Interviewer: The target is a bacterial DUF4162 domain-containing protein: MDEADRCSRVGLMYQGQMLLQETPKNIRDLVPGDMIEIVPDDRLAAEKVLEDIPGVIEIQNYGERLHVIVDSGNQRIKKIKKSLRKNGLKIQDINITSPKMEEAFIHLIQDKIKGSSSELPGEEDKSGS

The starting binder is an antibody Fv, numbered sequentially along each chain: VH: QVQLQESGPGLVAPSQSLSITCTVSGFLLKDYMLNWVRQPPGKGLEWLGMINLYDNTYYNSALKSRLSISKDNSKSQVFLKMNSLHTDDTARYYCARQWGYYLLYWGQGTTLTVSS VL: DIVLTQSPASLSASVGETVTITCRASGNIGMRLAWYQQKQGKSPQLLVYSALILIDGVPSRFSGSGSGTQYSLKINSLQPEDFGSYYCQHEEDNIFTFGGGTKLEIK

Structure prediction before any mutation:
Amino acid sequence: MDEADRCSRVGLMYQGQMLLQETPKNIRDLVPGDMIEIVPDDRLAAEKVLEDIPGVIEIQNYGERLHVIVDSGNQRIKKIKKSLRKNGLKIQDINITSPKMEEAFIHLIQDKIKGSSSELPGEEDKSGS
Amino acid sequence: QVQLQESGPGLVAPSQSLSITCTVSGFLLKDYMLNWVRQPPGKGLEWLGMINLYDNTYYNSALKSRLSISKDNSKSQVFLKMNSLHTDDTARYYCARQWGYYLLYWGQGTTLTVSS
Amino acid sequence: DIVLTQSPASLSASVGETVTITCRASGNIGMRLAWYQQKQGKSPQLLVYSALILIDGVPSRFSGSGSGTQYSLKINSLQPEDFGSYYCQHEEDNIFTFGGGTKLEIK
Repeated sequence: MDEADRCSRVGLMYQGQMLLQETPKNIRDLVPGDMIEIVPDDRLAAEKVLEDIPGVIEIQNYGERLHVIVDSGNQRIKKIKKSLRKNGLKIQDINITSPKMEEAFIHLIQDKIKGSSSELPGEEDKSGS
Repeated sequence: QVQLQESGPGLVAPSQSLSITCTVSGFLLKDYMLNWVRQPPGKGLEWLGMINLYDNTYYNSALKSRLSISKDNSKSQVFLKMNSLHTDDTARYYCARQWGYYLLYWGQGTTLTVSS
Repeated sequence: DIVLTQSPASLSASVGETVTITCRASGNIGMRLAWYQQKQGKSPQLLVYSALILIDGVPSRFSGSGSGTQYSLKINSLQPEDFGSYYCQHEEDNIFTFGGGTKLEIK
């Protein structure tokens, strides 16, 4: 809680630079909303459906599962279920969960890329597949 | 594009009741959570309350007995009602659309003056 | 019931100066803190979220820091458009709380 908490700080590195140094608890708090973990039968199809759902802030792909940052887990979980099922997708598992270090790190990296994208004046065509 | 616009009576007498309307466009009201925030002249922001997707409401505990928030999704309107007005309720009233744990989209606000 | 206390309540500064505004929480709120900028006569605008992260389009001369109960917003090399009021905010269990604000005036 005092010296011990400070000794447990971790550094988050990206492309050789220290982005921040904080406790794991504080790093997880960087996620701006609630996290929903979804295990669908077709991740690519589910991701496309989720991109259109109101209140979705970010979608992270983790192998067989998706981690979705939303404004409110309790309010969105039923709407997400309904939308996925309406599009013919089966849901093997869906839960409101706490963000982990990986989700916070990915969010921070995505934010840093956006914040420093002024160093990339030629936005290359991302639709090139 | 997300837009919120507040409208209200402008001037009301003490002890009367007030209704301020937030009209939204660029999104479906039923799909988002809306908050009310006020700001007395020369003073800071004071959160008043919010209404969620399921019409559940949460209020500033100091004002809860006088506040009511409701909405009409078909008209894209959120309503703030306040009873038993005092001169201290003179303020600019904002509606805001929630983003995560924060308020990203704000209306321009509308001024309410409570005066004899 | 979290209370946010900002300091100073007001300050005067010149263009090019660096200023720091603070926000203190009555209890541990982790990193769930935002900073808003309100220019005179305008609506508030979200500037920083999660204590540290700038909203897209916010100049890099702004930086947020802190965790737990103590937070700061630093503005390096003030520009004319930076003058106005600044508010911190926390949310917990559907309840929003704002700090009292800091008015930054041009000297």

Where do they meet?

Designer: The heavy chain faces the target's Pro32 loop and the helix carrying Gln75, while the light chain lies against helical residues including Leu30 and Asp111. Every structure and binding outcome here is computed, not measured.

Interviewer: What does heavy-chain Y54F do? Tyr54, in CDR-H2, rests against target Gln75 and hydrogen-bonds to its backbone.

Designer: The modelled interface deteriorates. Phenylalanine still touches Gln75 but has no hydroxyl, so the missing hydrogen bond probably explains the decline.

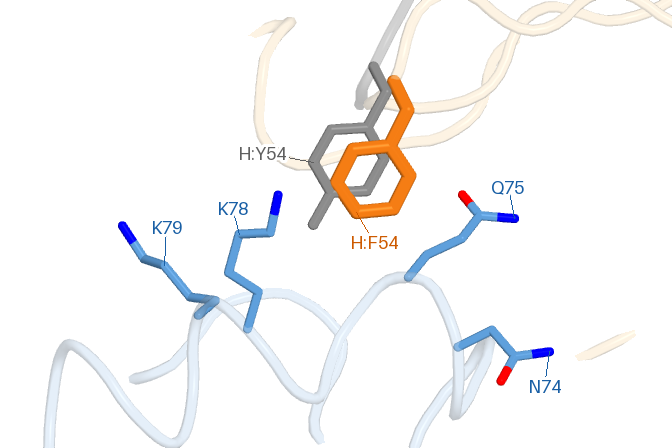
Heavy-chain Y54F near target Gln75, with the old side chain gray, the new one orange and target residues blue. Throughout, dashed lines are the polar contacts of just the one model drawn; the text counts only contacts that most of the models share.

Interviewer: And heavy-chain Y101G? In CDR-H3, Tyr101 covers target Pro32 and Gly33, hydrogen-bonding to both and to Asp34.

Designer: Predicted binding is greatly reduced. Of those contacts, only the backbone bond to Pro32 survives, and heavy-chain Met33 loses target Ser72. Glycine's flexibility may unsettle the loop.

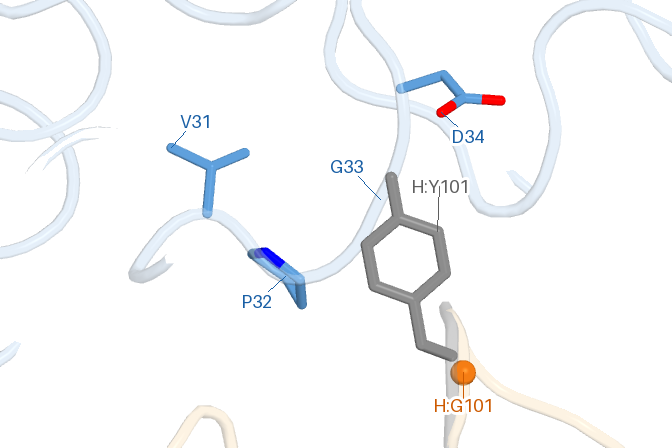
Heavy-chain Y101G beside target Pro32, Gly33 and Asp34.

Interviewer: What if that tyrosine becomes serine, heavy-chain Y101S?

Designer: This candidate scores level with the running best. Serine also keeps just the Pro32 backbone bond, while light-chain contacts rearrange, with Ser67 switching from target Asn26 to Glu22. The ring therefore seems dispensable, which points to backbone flexibility as glycine's problem.

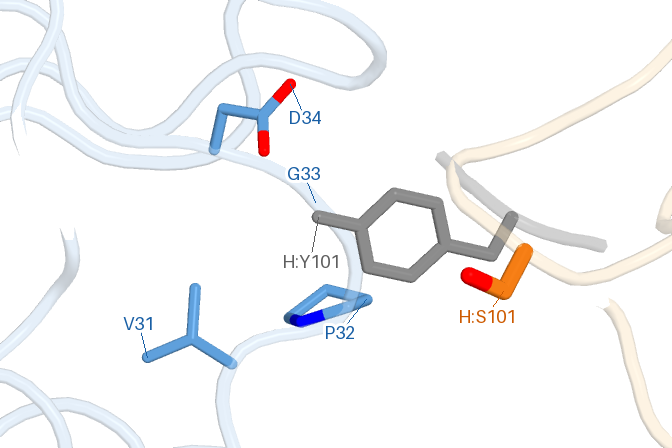
Heavy-chain Y101S beside target Pro32, Gly33 and Asp34.

Interviewer: Nearby, Trp99 sits against target Pro32 and Ile57. How does heavy-chain W99L fare?

Designer: It is far less likely to bind, by the model. The pose shifts, leucine meets target Arg43, Leu44, Gly63 and Glu64 instead, and heavy-chain Tyr101 loses its backbone bond to Pro32. The broad indole probably anchors the loop on a hydrophobic patch that leucine cannot span.

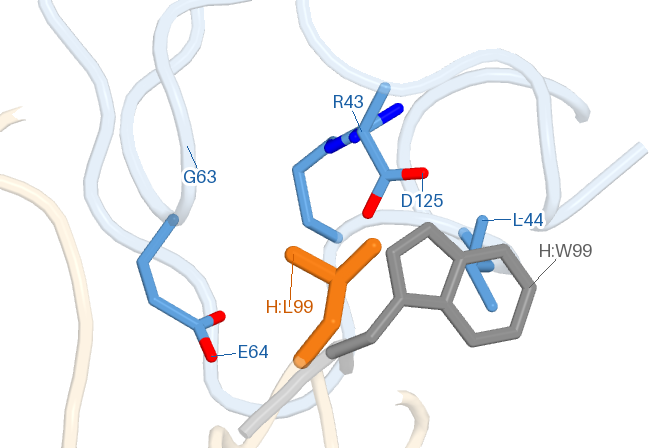
Heavy-chain W99L near target Arg43, Leu44, Gly63 and Glu64, with the old binder laid onto the new pose.

Interviewer: What about light-chain G30E? Gly30, in CDR-L1, only grazes target Asn26 and Asp29.

Designer: It scores far below the running best. The model cannot place the binder confidently, so there are no contacts to interpret. Crowding or repulsion from Asp29 is plausible.

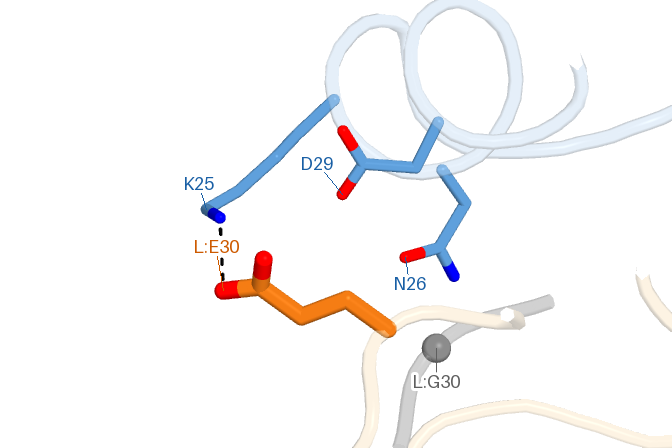
Light-chain G30E near target Asn26 and Asp29.

Interviewer: Heavy-chain Gly100, in CDR-H3, brushes target Pro32, Gly33, Ile57 and Asp71. What happens with G100L?

Designer: The modelled interface deteriorates sharply. Again no reliable pose emerges. Leucine may be too bulky for the space between those residues.

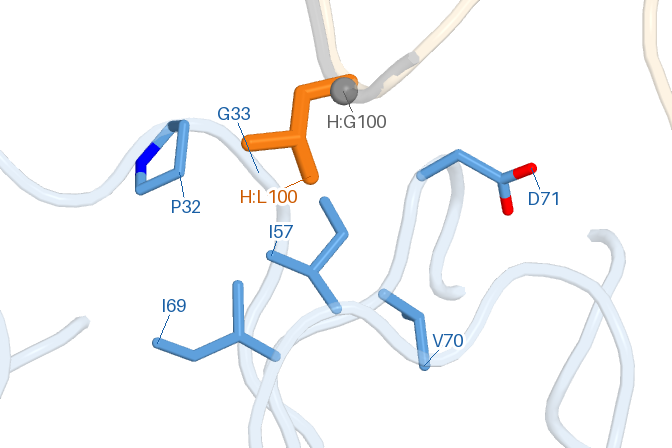
Heavy-chain G100L laid onto the earlier design's pose, near target Pro32, Gly33, Ile57 and Asp71.

Interviewer: And heavy-chain G100E, at that same glycine?

Designer: Predicted binding is reduced. The binder docks differently, with glutamate forming a salt bridge to target Arg28, touching Lys100 and lying close to the like-charged Glu102. A long acidic side chain probably fits the original space poorly, especially beside Asp71.

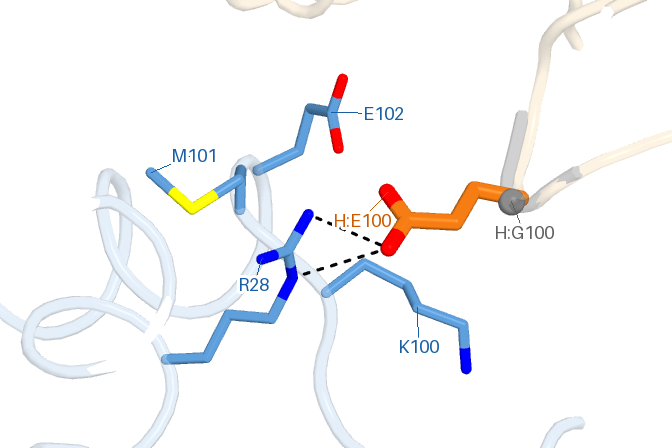
Heavy-chain G100E near target Arg28, Lys100 and Glu102, with the old binder laid onto the new pose.

Interviewer: In CDR-H2, Asn52 leans on target Gln75. What comes of heavy-chain N52D?

Designer: The edit is expected to enhance affinity, and this candidate becomes the running best. Aspartate keeps the Gln75 contact, and light-chain Ser67 gains a hydrogen bond to target Glu22. The local contacts don't explain the gain, though negative charge may suit a helix bearing Arg76, Lys78 and Lys79.

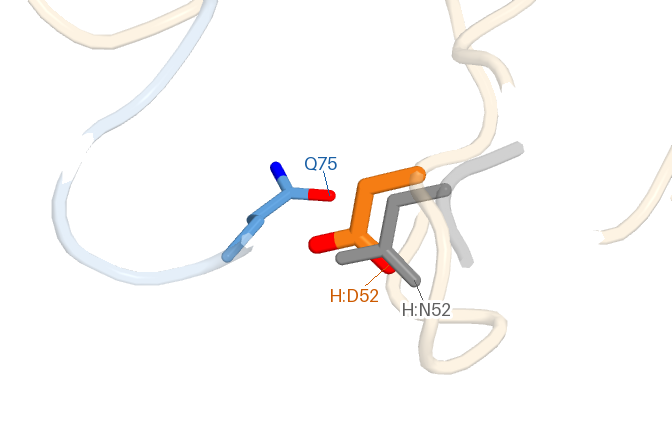
Heavy-chain N52D beside target Gln75.

Interviewer: With Asp52 carried forward, how about heavy-chain L53V? Leu53 touches target Gln75 and Arg76, and its backbone hydrogen-bonds to Gln75.

Designer: Predicted binding is essentially unchanged, so leucine stays. The shorter valine loses Arg76 but keeps both interactions with Gln75, which appear to matter more.

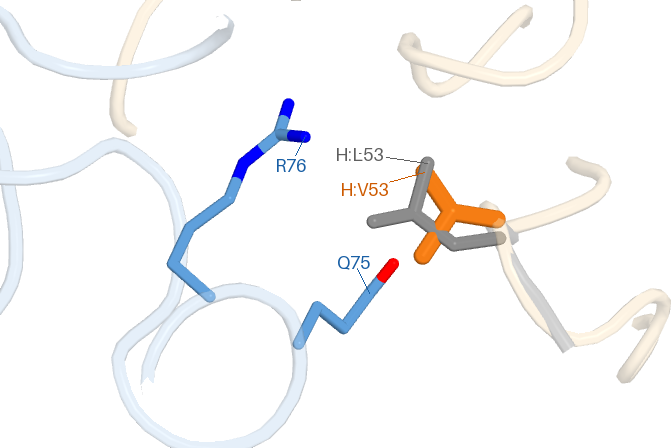
Heavy-chain L53V beside target Gln75 and Arg76.

Interviewer: Ile53, in CDR-L2, contacts target Leu108 and Asp111. What does light-chain I53L do?

Designer: It scores about the same and is not kept. Leucine holds Asp111 and exchanges Leu108 for Leu30, apparently trading one hydrophobic contact for a comparable one.

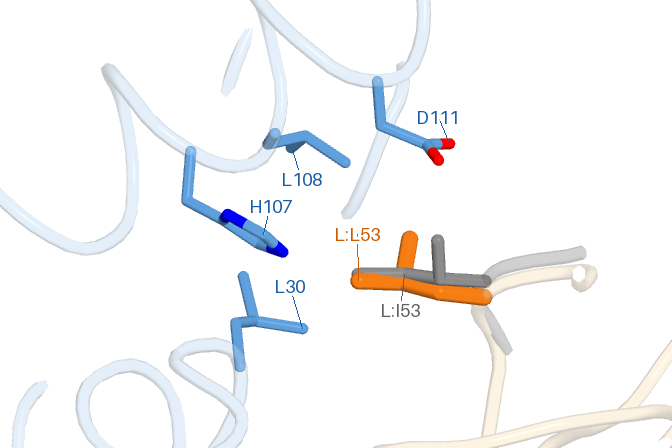
Light-chain I53L among target Leu30, Leu108 and Asp111.

Interviewer: And heavy-chain M33L? Met33, in CDR-H1, lies across target Asp71, Ser72 and Gln75.

Designer: The modelled interface holds steady, and methionine remains. Leucine reaches Asp71 and Gln75 but not Ser72, suggesting that contact contributes little.

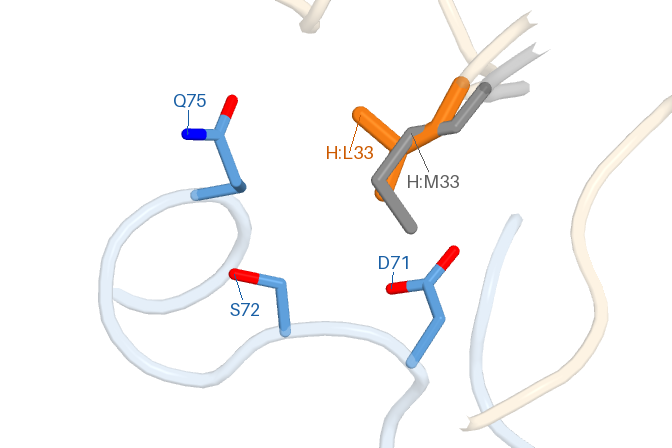
Heavy-chain M33L near target Asp71, Ser72 and Gln75.

Interviewer: What about heavy-chain G100A, replacing the glycine that skims target Pro32, Gly33, Ile57 and Asp71?

Designer: Predicted binding is improved, making this the running best. Alanine settles against Pro32 and Asp71. The pose shifts, with heavy-chain Met33 leaving target Asp71 and Ser72, and heavy-chain Leu53 leaving Arg76. A methyl group probably fills a gap too small for leucine or glutamate, and may steady the loop.

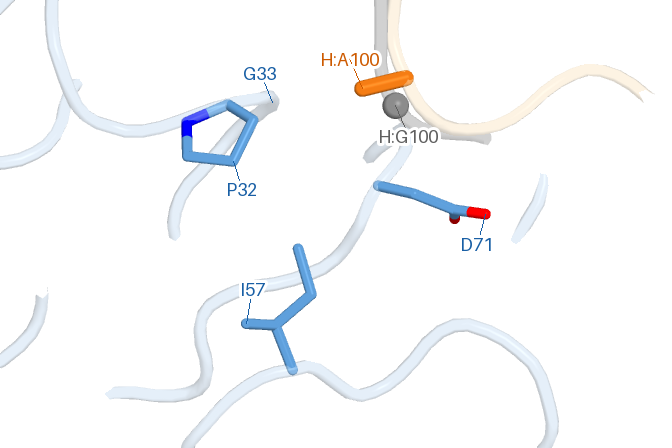
Heavy-chain G100A among target Pro32, Gly33, Ile57 and Asp71.

Interviewer: Keeping Asp52 and Ala100, what follows from light-chain L52E? Leu52, in CDR-L2, rests on target Leu30.

Designer: It is expected to reduce affinity substantially. Glutamate still touches Leu30 but sits close to target Glu22, and light-chain Ile53 loses Asp111. Charge repulsion and a poorer hydrophobic match are the likely causes.

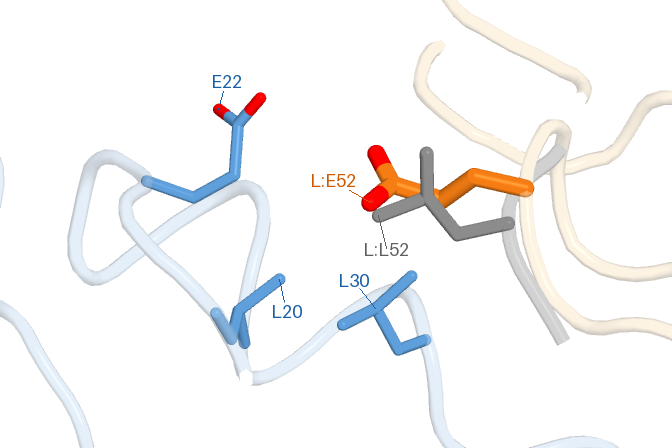
Light-chain L52E near target Glu22 and Leu30.

Interviewer: How does light-chain I53L fare on this running best, where Ile53 touches target Leu30, Leu108 and Asp111?

Designer: It is about as likely to bind, by the model, so isoleucine stays. Leucine loses Leu108. Elsewhere in the light chain, Met31 and Ser67 gain hydrogen bonds to target Asp29 and Glu22 respectively, and Asp56 trades proximity to Asp111 for a salt bridge with Lys114. Those additions bring no clear benefit, and either isomer seems to fit.

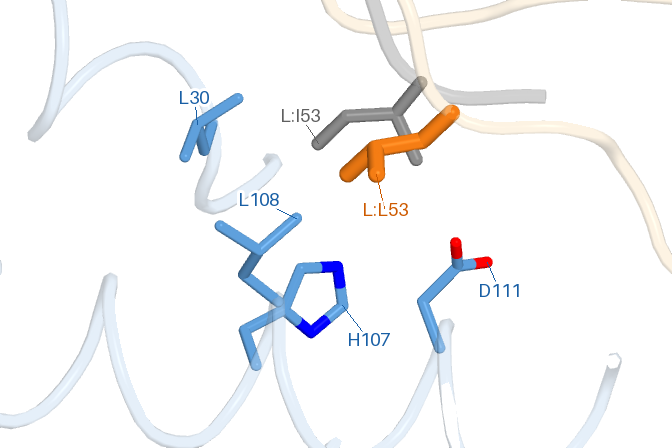
Light-chain I53L beside target Leu30, Leu108 and Asp111.

Interviewer: Which design is best overall?

Designer: The one with heavy-chain N52D+G100A. It scores far above the start, with a confident predicted interface in which Asp52 now hydrogen-bonds to target Gln75. Its sequence is: VH: QVQLQESGPGLVAPSQSLSITCTVSGFLLKDYMLNWVRQPPGKGLEWLGMIDLYDNTYYNSALKSRLSISKDNSKSQVFLKMNSLHTDDTARYYCARQWAYYLLYWGQGTTLTVSS VL: DIVLTQSPASLSASVGETVTITCRASGNIGMRLAWYQQKQGKSPQLLVYSALILIDGVPSRFSGSGSGTQYSLKINSLQPEDFGSYYCQHEEDNIFTFGGGTKLEIK

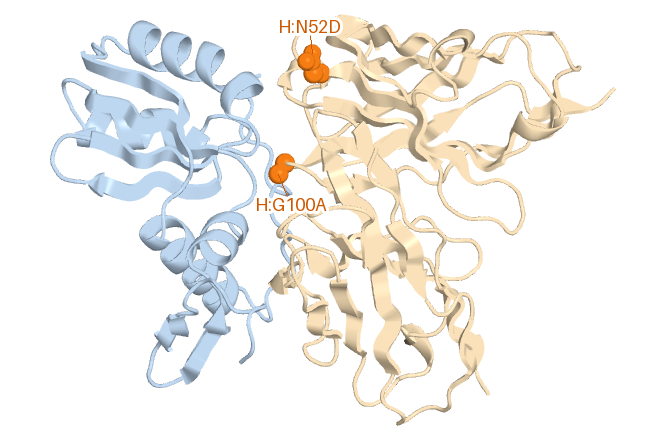
The final complex, with the target pale blue, the binder pale orange and side chains differing from the start as orange spheres.

Interviewer: So what does this target want from a binder?

Designer: Around target Pro32, the predictions favor a broad aromatic at heavy-chain 99 and a small alanine at 100, with tyrosine or serine at 101. At target Gln75, they favor heavy-chain Asp52 and the hydroxyl of Tyr54. Target Leu30 suits a hydrophobic partner, light-chain Leu52. Heavy-chain 33 and 53 and light-chain 53 tolerate the similar hydrophobic side chains tried.

The predictions argue against shrinking heavy-chain Trp99, larger side chains at heavy-chain 100, glycine at heavy-chain 101, and glutamate at light-chain 30 or 52, where the target is already acidic.